Designing a minibinder against a bacterial HU family DNA-binding protein

Target, an HU family DNA-binding protein: MQKTDLIKQVAKAAEMSQADAAKAVNALIEVVTEALKNGEKVTITGFGTFEVRESAARTGTNPRTKEKITIAARKRPTFSPGSQLRDAVSGKSE

Starting binder: SDEMRRYRIKLLVANIELTVATVILNAVKSGKRRLSPDQLRRLKRAIRTAIRRARELARKLRNGSPRKRKIGRGAARAAAALERTLEELS

Backbone model:
Amino acid sequence: MQKTDLIKQVAKAAEMSQADAAKAVNALIEVVTEALKNGEKVTITGFGTFEVRESAARTGTNPRTKEKITIAARKRPTFSPGSQLRDAVSGKSE
Amino acid sequence: SDEMRRYRIKLLVANIELTVATVILNAVKSGKRRLSPDQLRRLKRAIRTAIRRARELARKLRNGSPRKRKIGRGAARAAAALERTLEELS
Repeated sequence: MQKTDLIKQVAKAAEMSQADAAKAVNALIEVVTEALKNGEKVTITGFGTFEVRESAARTGTNPRTKEKITIAARKRPTFSPGSQLRDAVSGKSE
Repeated sequence: SDEMRRYRIKLLVANIELTVATVILNAVKSGKRRLSPDQLRRLKRAIRTAIRRARELARKLRNGSPRKRKIGRGAARAAAALERTLEELS
């Protein structure tokens, strides 16, 4: 499903114009992107939370050479689904 | 039912619109973002439209089944929060 098809389905399901659905979808993507760039979380009630997770830099050991290596810190955008979404996917919701 | 699914989706859209408005407001208040006059005008218009839709959903479901009333209360809460966001932008 491409973004254009997603917008059409949102408009149909929510009974709103495609223009309004496009504005909402595009605004959500932009707002989440900028918030995560700033290290902030975005929670959508009834859906889940977007956040950045990071792993600190650390020293590891190459098991072949026995040499110490530096494993760089990294930041990853993640999505943490809420209970409603998890239940729907697992088949527990009625 | 398709009817109940559509009501739940309408509520989710209201919560999305509220989330977007709240994140933008907080970014403006903290100085992390500035809005041009045109951007502010468009944001306020979008918020007013979102309020109207959320209020209509709340009114429609006020006297329904318990499931409908729960969705309606959620829509009323979203509308009230959107109104507060609009006030802070004004």

All structures and binding effects here are computed rather than measured.

1. The predicted affinity of the I9V+L12M+N15Q variant comes out behind that of the parent sequence, the best design so far. In the binder's first helix, Val9 keeps target Ala13 and adds Ala14, while Met12 rests against target Gly46. Gln15, however, only grazes target Thr45, where Asn15 sits snugly. That may be the cost, but no replacement is isolated.

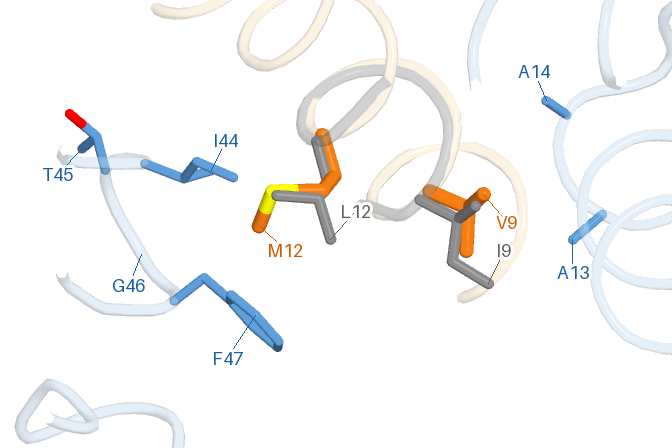
L12M and I9V near target Ala13, Ala14 and Ile44 to Phe47, with old side chains gray, new ones orange and target residues blue. The close-ups each come from a single predicted structure, whose polar contacts are dashed; some don't hold up in repeat predictions, and the text doesn't count them.

2. N15L+I16A+R67K is predicted to impair binding severely. No reliable bound structure emerges. Binder Ile16 normally lies against target Leu28 and Ile44, and alanine would leave much of that hydrophobic space empty. Leu15 also removes a polar group beside target Thr45. Arg67, in the third helix, has no lasting contact to lose.

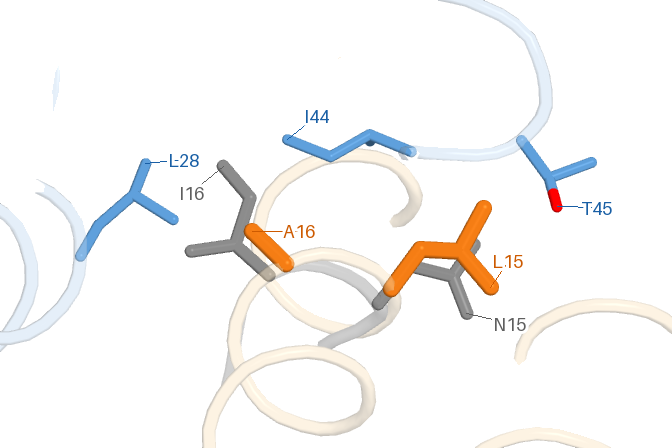
N15L and I16A with target Leu28, Ile44 and Thr45.

3. R53Q weakens modelled binding to the target. Arg53, in the binder's second helix, forms a salt bridge with target Asp20, whereas neutral Gln53 finds no steady partner. The charge pair appears useful.

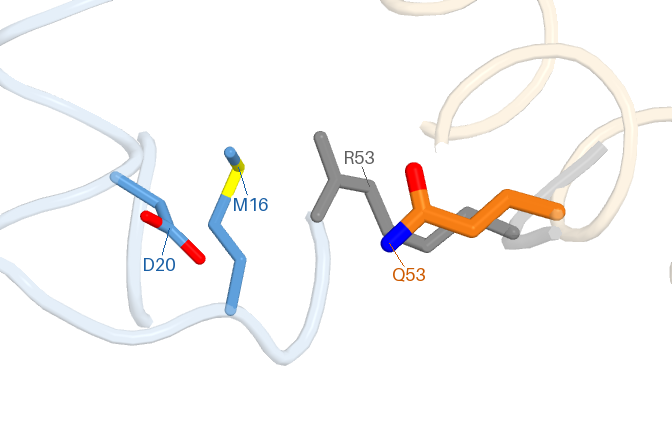
R53Q with target Met16 and Asp20.

4. With V13T, the binder is expected to hold the target far more loosely. Binder Val13 nestles against target Met16, but the variant has no convincing placement. Threonine is nearly the same shape as valine, so the likely problem is a hydroxyl in a greasy contact, perhaps compounded by threonine's modest helix propensity.

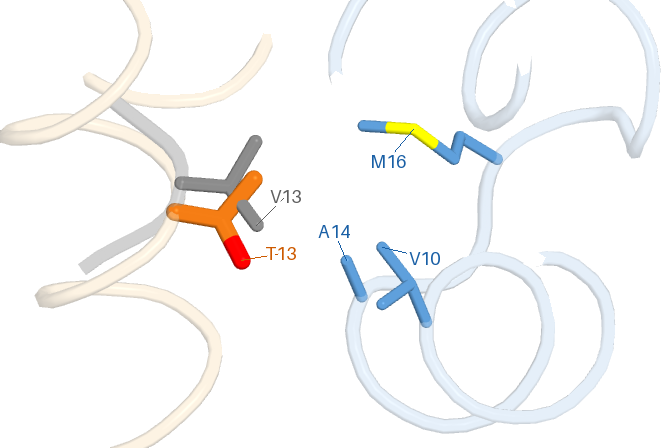
V13T with target Val10, Ala14 and Met16.

5. Engineered into the parent sequence, I16V roughly preserves predicted binding. Binder Val16 still reaches target Leu28 and Ile44, so the site seems to tolerate one carbon fewer in a branched, hydrophobic side chain. With no clear gain, Ile16 stays.

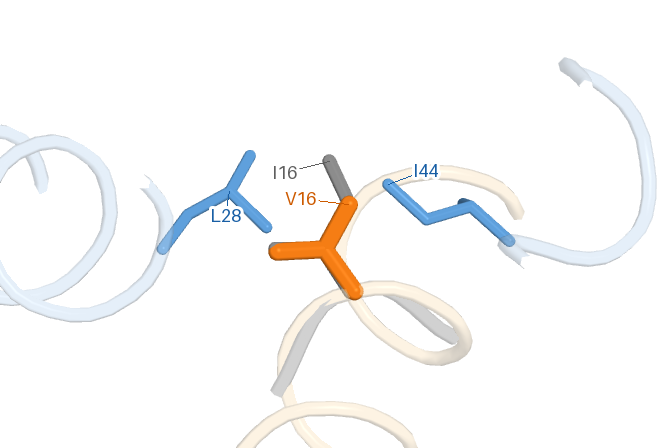
I16V with target Leu28 and Ile44.

6. Once V23A+I24V+R53V is made, the binder should grip the target much more loosely, according to the prediction. The complex is too uncertain to read. Binder Val23 and Ile24 both cover target Val31, and shrinking them probably thins that cover just as Val53 gives up the charge pairing with target Asp20.

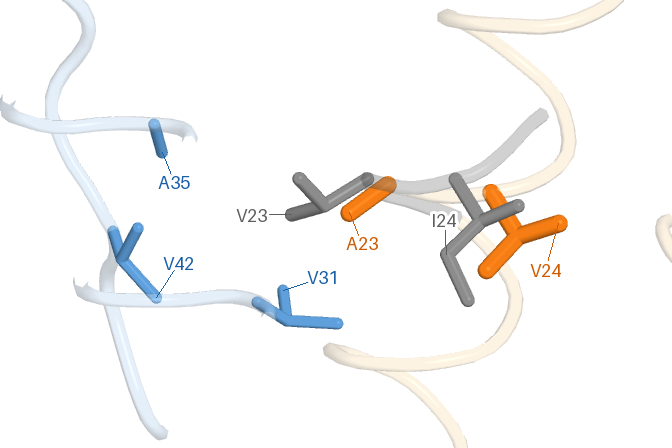
V23A and I24V with target Val31, Ala35 and Val42.

7. The computed affinity of the K10M variant falls behind the parent's. Binder Lys10 lies along target Ala14 and Glu15 and forms a salt bridge with the latter. Met10 keeps only Ala14. Binder Val13 picks up target Ala14 and binder Arg53 picks up target Met16, but these additions apparently cannot replace the charge.

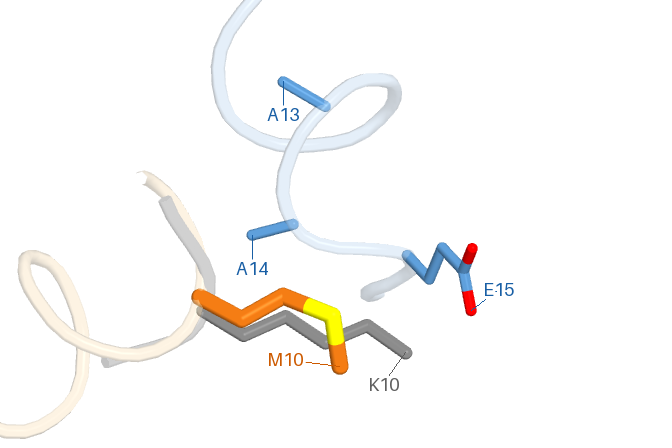
K10M with target Ala13, Ala14 and Glu15.

8. R6K+K10Y+I24K is likely, by the prediction, to damage binding badly. It yields no dependable complex. Both binder residues that pair with target Glu15 change: Lys6 is shorter than arginine, and Tyr10 is uncharged. Lys24 also brings a charge to hydrophobic target Val31. Any of these could contribute.

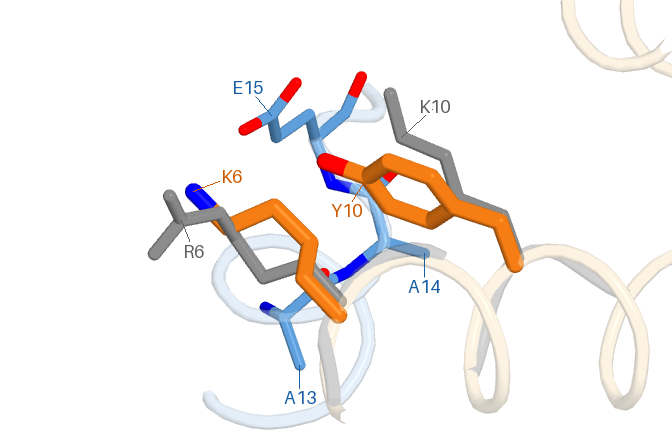
K10Y and R6K, overlaid on the parent's pose, with target Ala13, Ala14 and Glu15.

9. R5K+N15Y+K32F sharply weakens predicted binding. How the variant would sit is unclear. Binder Arg5 only brushes target Ala13, so the other replacements are likelier causes. Tyr15 may crowd target Thr45, and Phe32 cannot reproduce the salt bridge from the binder's loop to target Glu40.

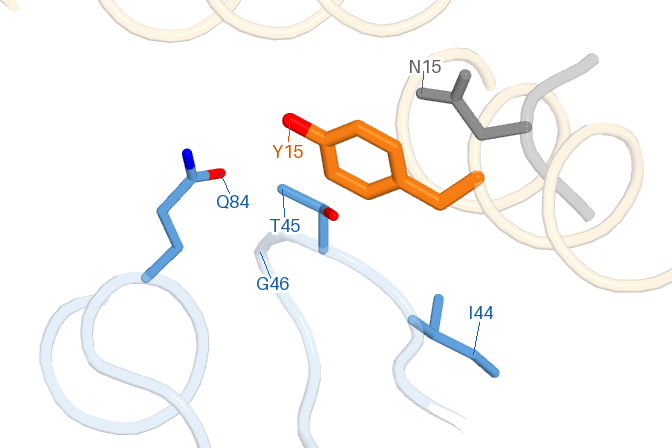
N15Y with target Ile44, Thr45, Gly46 and Gln84.

10. With K10L, the binder is predicted to hold the target far more loosely. No trustworthy pose remains. Like methionine, leucine at binder position 10 cannot pair with target Glu15. Its branching may also fit less well beside target Ala14, though the contacts do not explain the larger penalty.

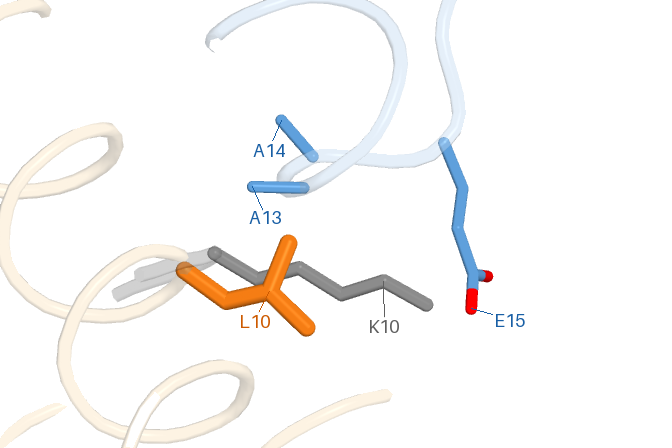
K10L with target Ala13, Ala14 and Glu15.

11. Introduced into the parent, R6M+V23F+R53K loosens modelled binding. Binder Phe23 extends from target Val31 to Glu34 and Ala35, but binder Ile24 loses Val31. Met6 touches target Glu15 without a salt bridge, and Lys53 merely skims target Met16 instead of pairing with Asp20. The wider hydrophobic contact seemingly does not offset these losses.

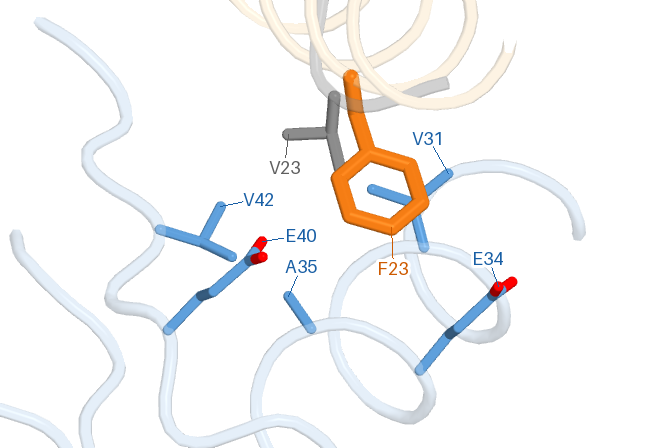
V23F with target Val31, Glu34, Ala35, Glu40 and Val42.

12. After I9F+V13Y+V20W, the binder's expected grip is much looser than the parent's. It has no well-defined position on the target. The original binder side chains fit against target Ala13 (Ile9), Met16 (Val13), and Ala27 and Leu28 (Val20). Aromatic rings at all these sites probably prop the helix away from the surface.

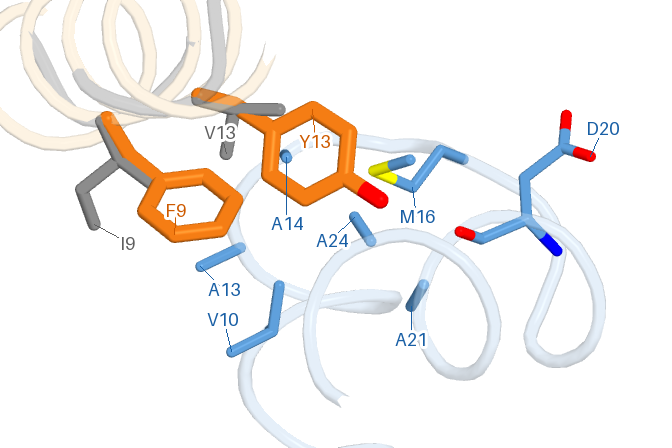
V13Y and I9F, overlaid on the parent's pose, with target Val10, Ala13, Ala14, Met16, Asp20, Ala21 and Ala24.

13. In predicted affinity, K10L+L12W+V20L comes out far behind the parent. The bound arrangement is again uncertain. Binder Leu12 lightly touches target Ile44, Thr45 and Phe47, and Trp12 adds bulk there, as Leu20 does beside target Ala27 and Leu28. Since K10L alone is heavily penalized, little can be concluded about either.

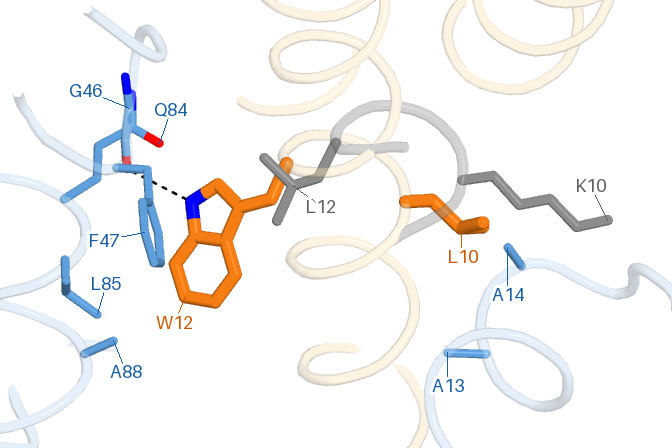
L12W and K10L with target Ala13, Ala14, Gly46, Phe47, Gln84, Leu85 and Ala88.

14. N15L+T19S+V23P is computed to impair binding greatly. No credible complex forms in the model. Binder Thr19 hydrogen bonds to the backbone of target Thr43 and leans on Ile44, and serine keeps the hydroxyl but drops the methyl. Leu15 changes the contact with target Thr45, while Pro23 may distort the binder helix over target Val31.

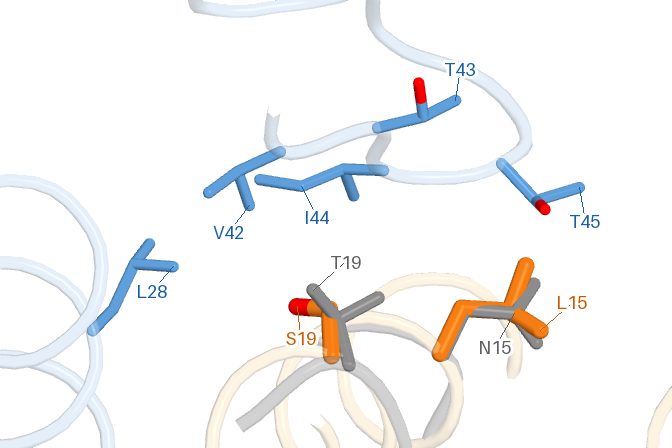
N15L and T19S, overlaid on the parent's pose, with target Leu28 and Val42 to Thr45.

15. K10Q+L12F+T19S greatly weakens expected binding. The variant cannot be placed reliably. Binder Gln10 is polar but lacks the charge to pair with target Glu15, consistent with the other losses at this position. Bulkier Phe12 near target Phe47 and smaller Ser19 near target Ile44 may add to the effect.

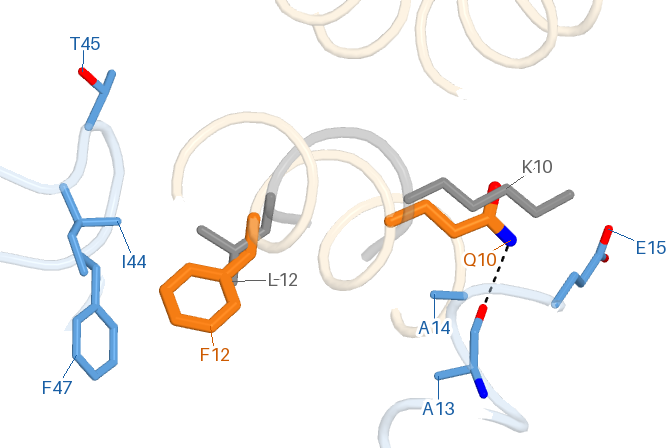
K10Q and L12F with target Ala13, Ala14, Glu15, Ile44, Thr45 and Phe47.

16. With I16H, the model has the binder holding the target far more loosely. It offers no clear binding geometry. Histidine's flat, polar ring probably suits target Leu28 and Ile44 poorly. Given that valine is tolerated, binder position 16 seems to need aliphatic character more than an exact size.

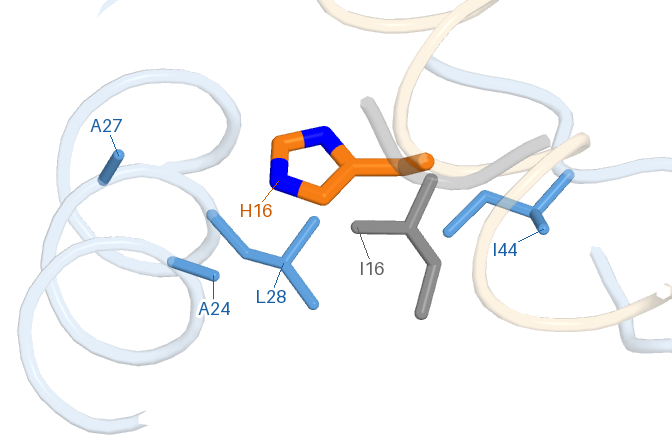
I16H with target Ala24, Ala27, Leu28 and Ile44.

17. Engineered into the parent, A46D tightens predicted binding. Ala46, in the binder's second helix, has no steady target contact, whereas Asp46 forms a salt bridge with target Lys23. Binder Arg8 also gains a hydrogen bond to the backbone of target Glu94. The benefit plausibly comes from adding a charge pair without disturbing the hydrophobic contacts. This variant becomes the parent sequence.

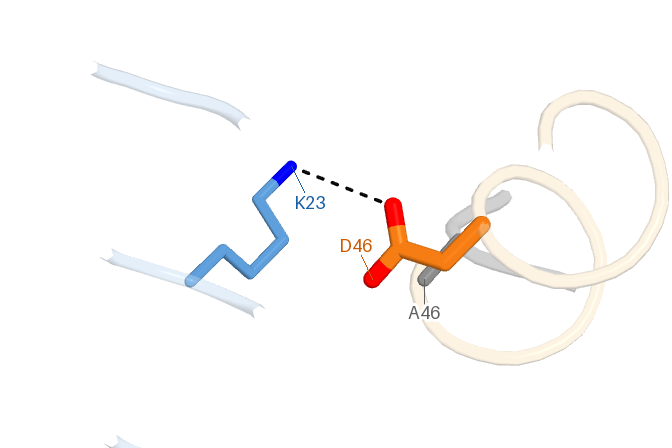
A46D with target Lys23.

18. Once S30K+K32R+Q39E is made, the binder is expected to grip the target more tightly than the A46D parent does. Binder Ser30, at the end of the first helix, has no regular partner, but Lys30 pairs with target Glu40. Arg32 retains the loop's salt bridge to Glu40 and also lies against target Asn38. Binder Glu39 makes no steady contact, and Arg8's hydrogen bond disappears. Better charge matching around Glu40 is a reasonable explanation, though the replacements are not tested separately. All are kept.

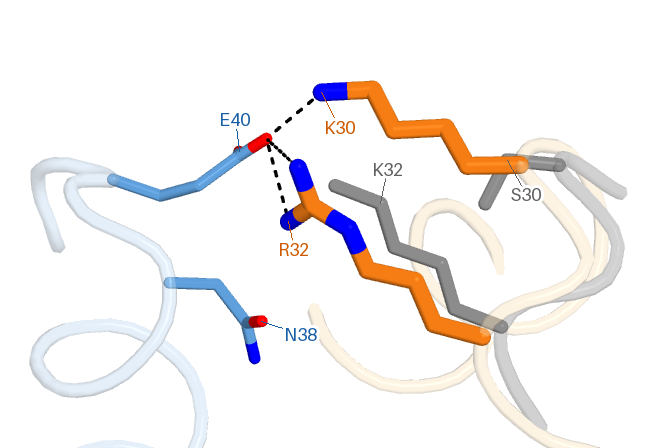
K32R and S30K with target Asn38 and Glu40.

The best design overall carries S30K+K32R+Q39E+A46D. It has a confidently modelled interface and is predicted to bind far better than the starting binder.

Final binder: SDEMRRYRIKLLVANIELTVATVILNAVKKGRRRLSPDELRRLKRDIRTAIRRARELARKLRNGSPRKRKIGRGAARAAAALERTLEELS

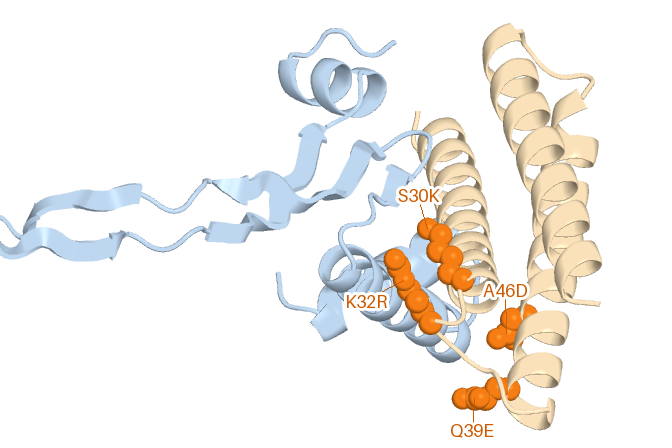
The final complex, with the target pale blue, the binder pale orange and side chains that differ from the start as orange spheres.

The predictions favor compact aliphatic side chains along the binder's first helix: Ile9 on target Ala13, Val13 on Met16, isoleucine or valine at 16 on Leu28 and Ile44, and Val20, Val23 and Ile24 around Val31. Binder Asn15 and Thr19 supply small polar groups that, in the final model, hydrogen bond to the backbone of target Thr45 and Thr43.

Around this core, they favor complementary charges: binder Arg6 and Lys10 for target Glu15, Lys30 and Arg32 for Glu40, and Asp46 for Lys23, although binder Arg45 also sits near that like-charged lysine. Binder Arg53 helps in the starting design, but its pairing with target Asp20 is absent from the final model.

They argue against polar side chains at binder positions 13 and 16 and against neutralizing Lys10. Aromatic bulk or proline in the first helix also looks unfavorable, though that evidence comes mostly from combined replacements.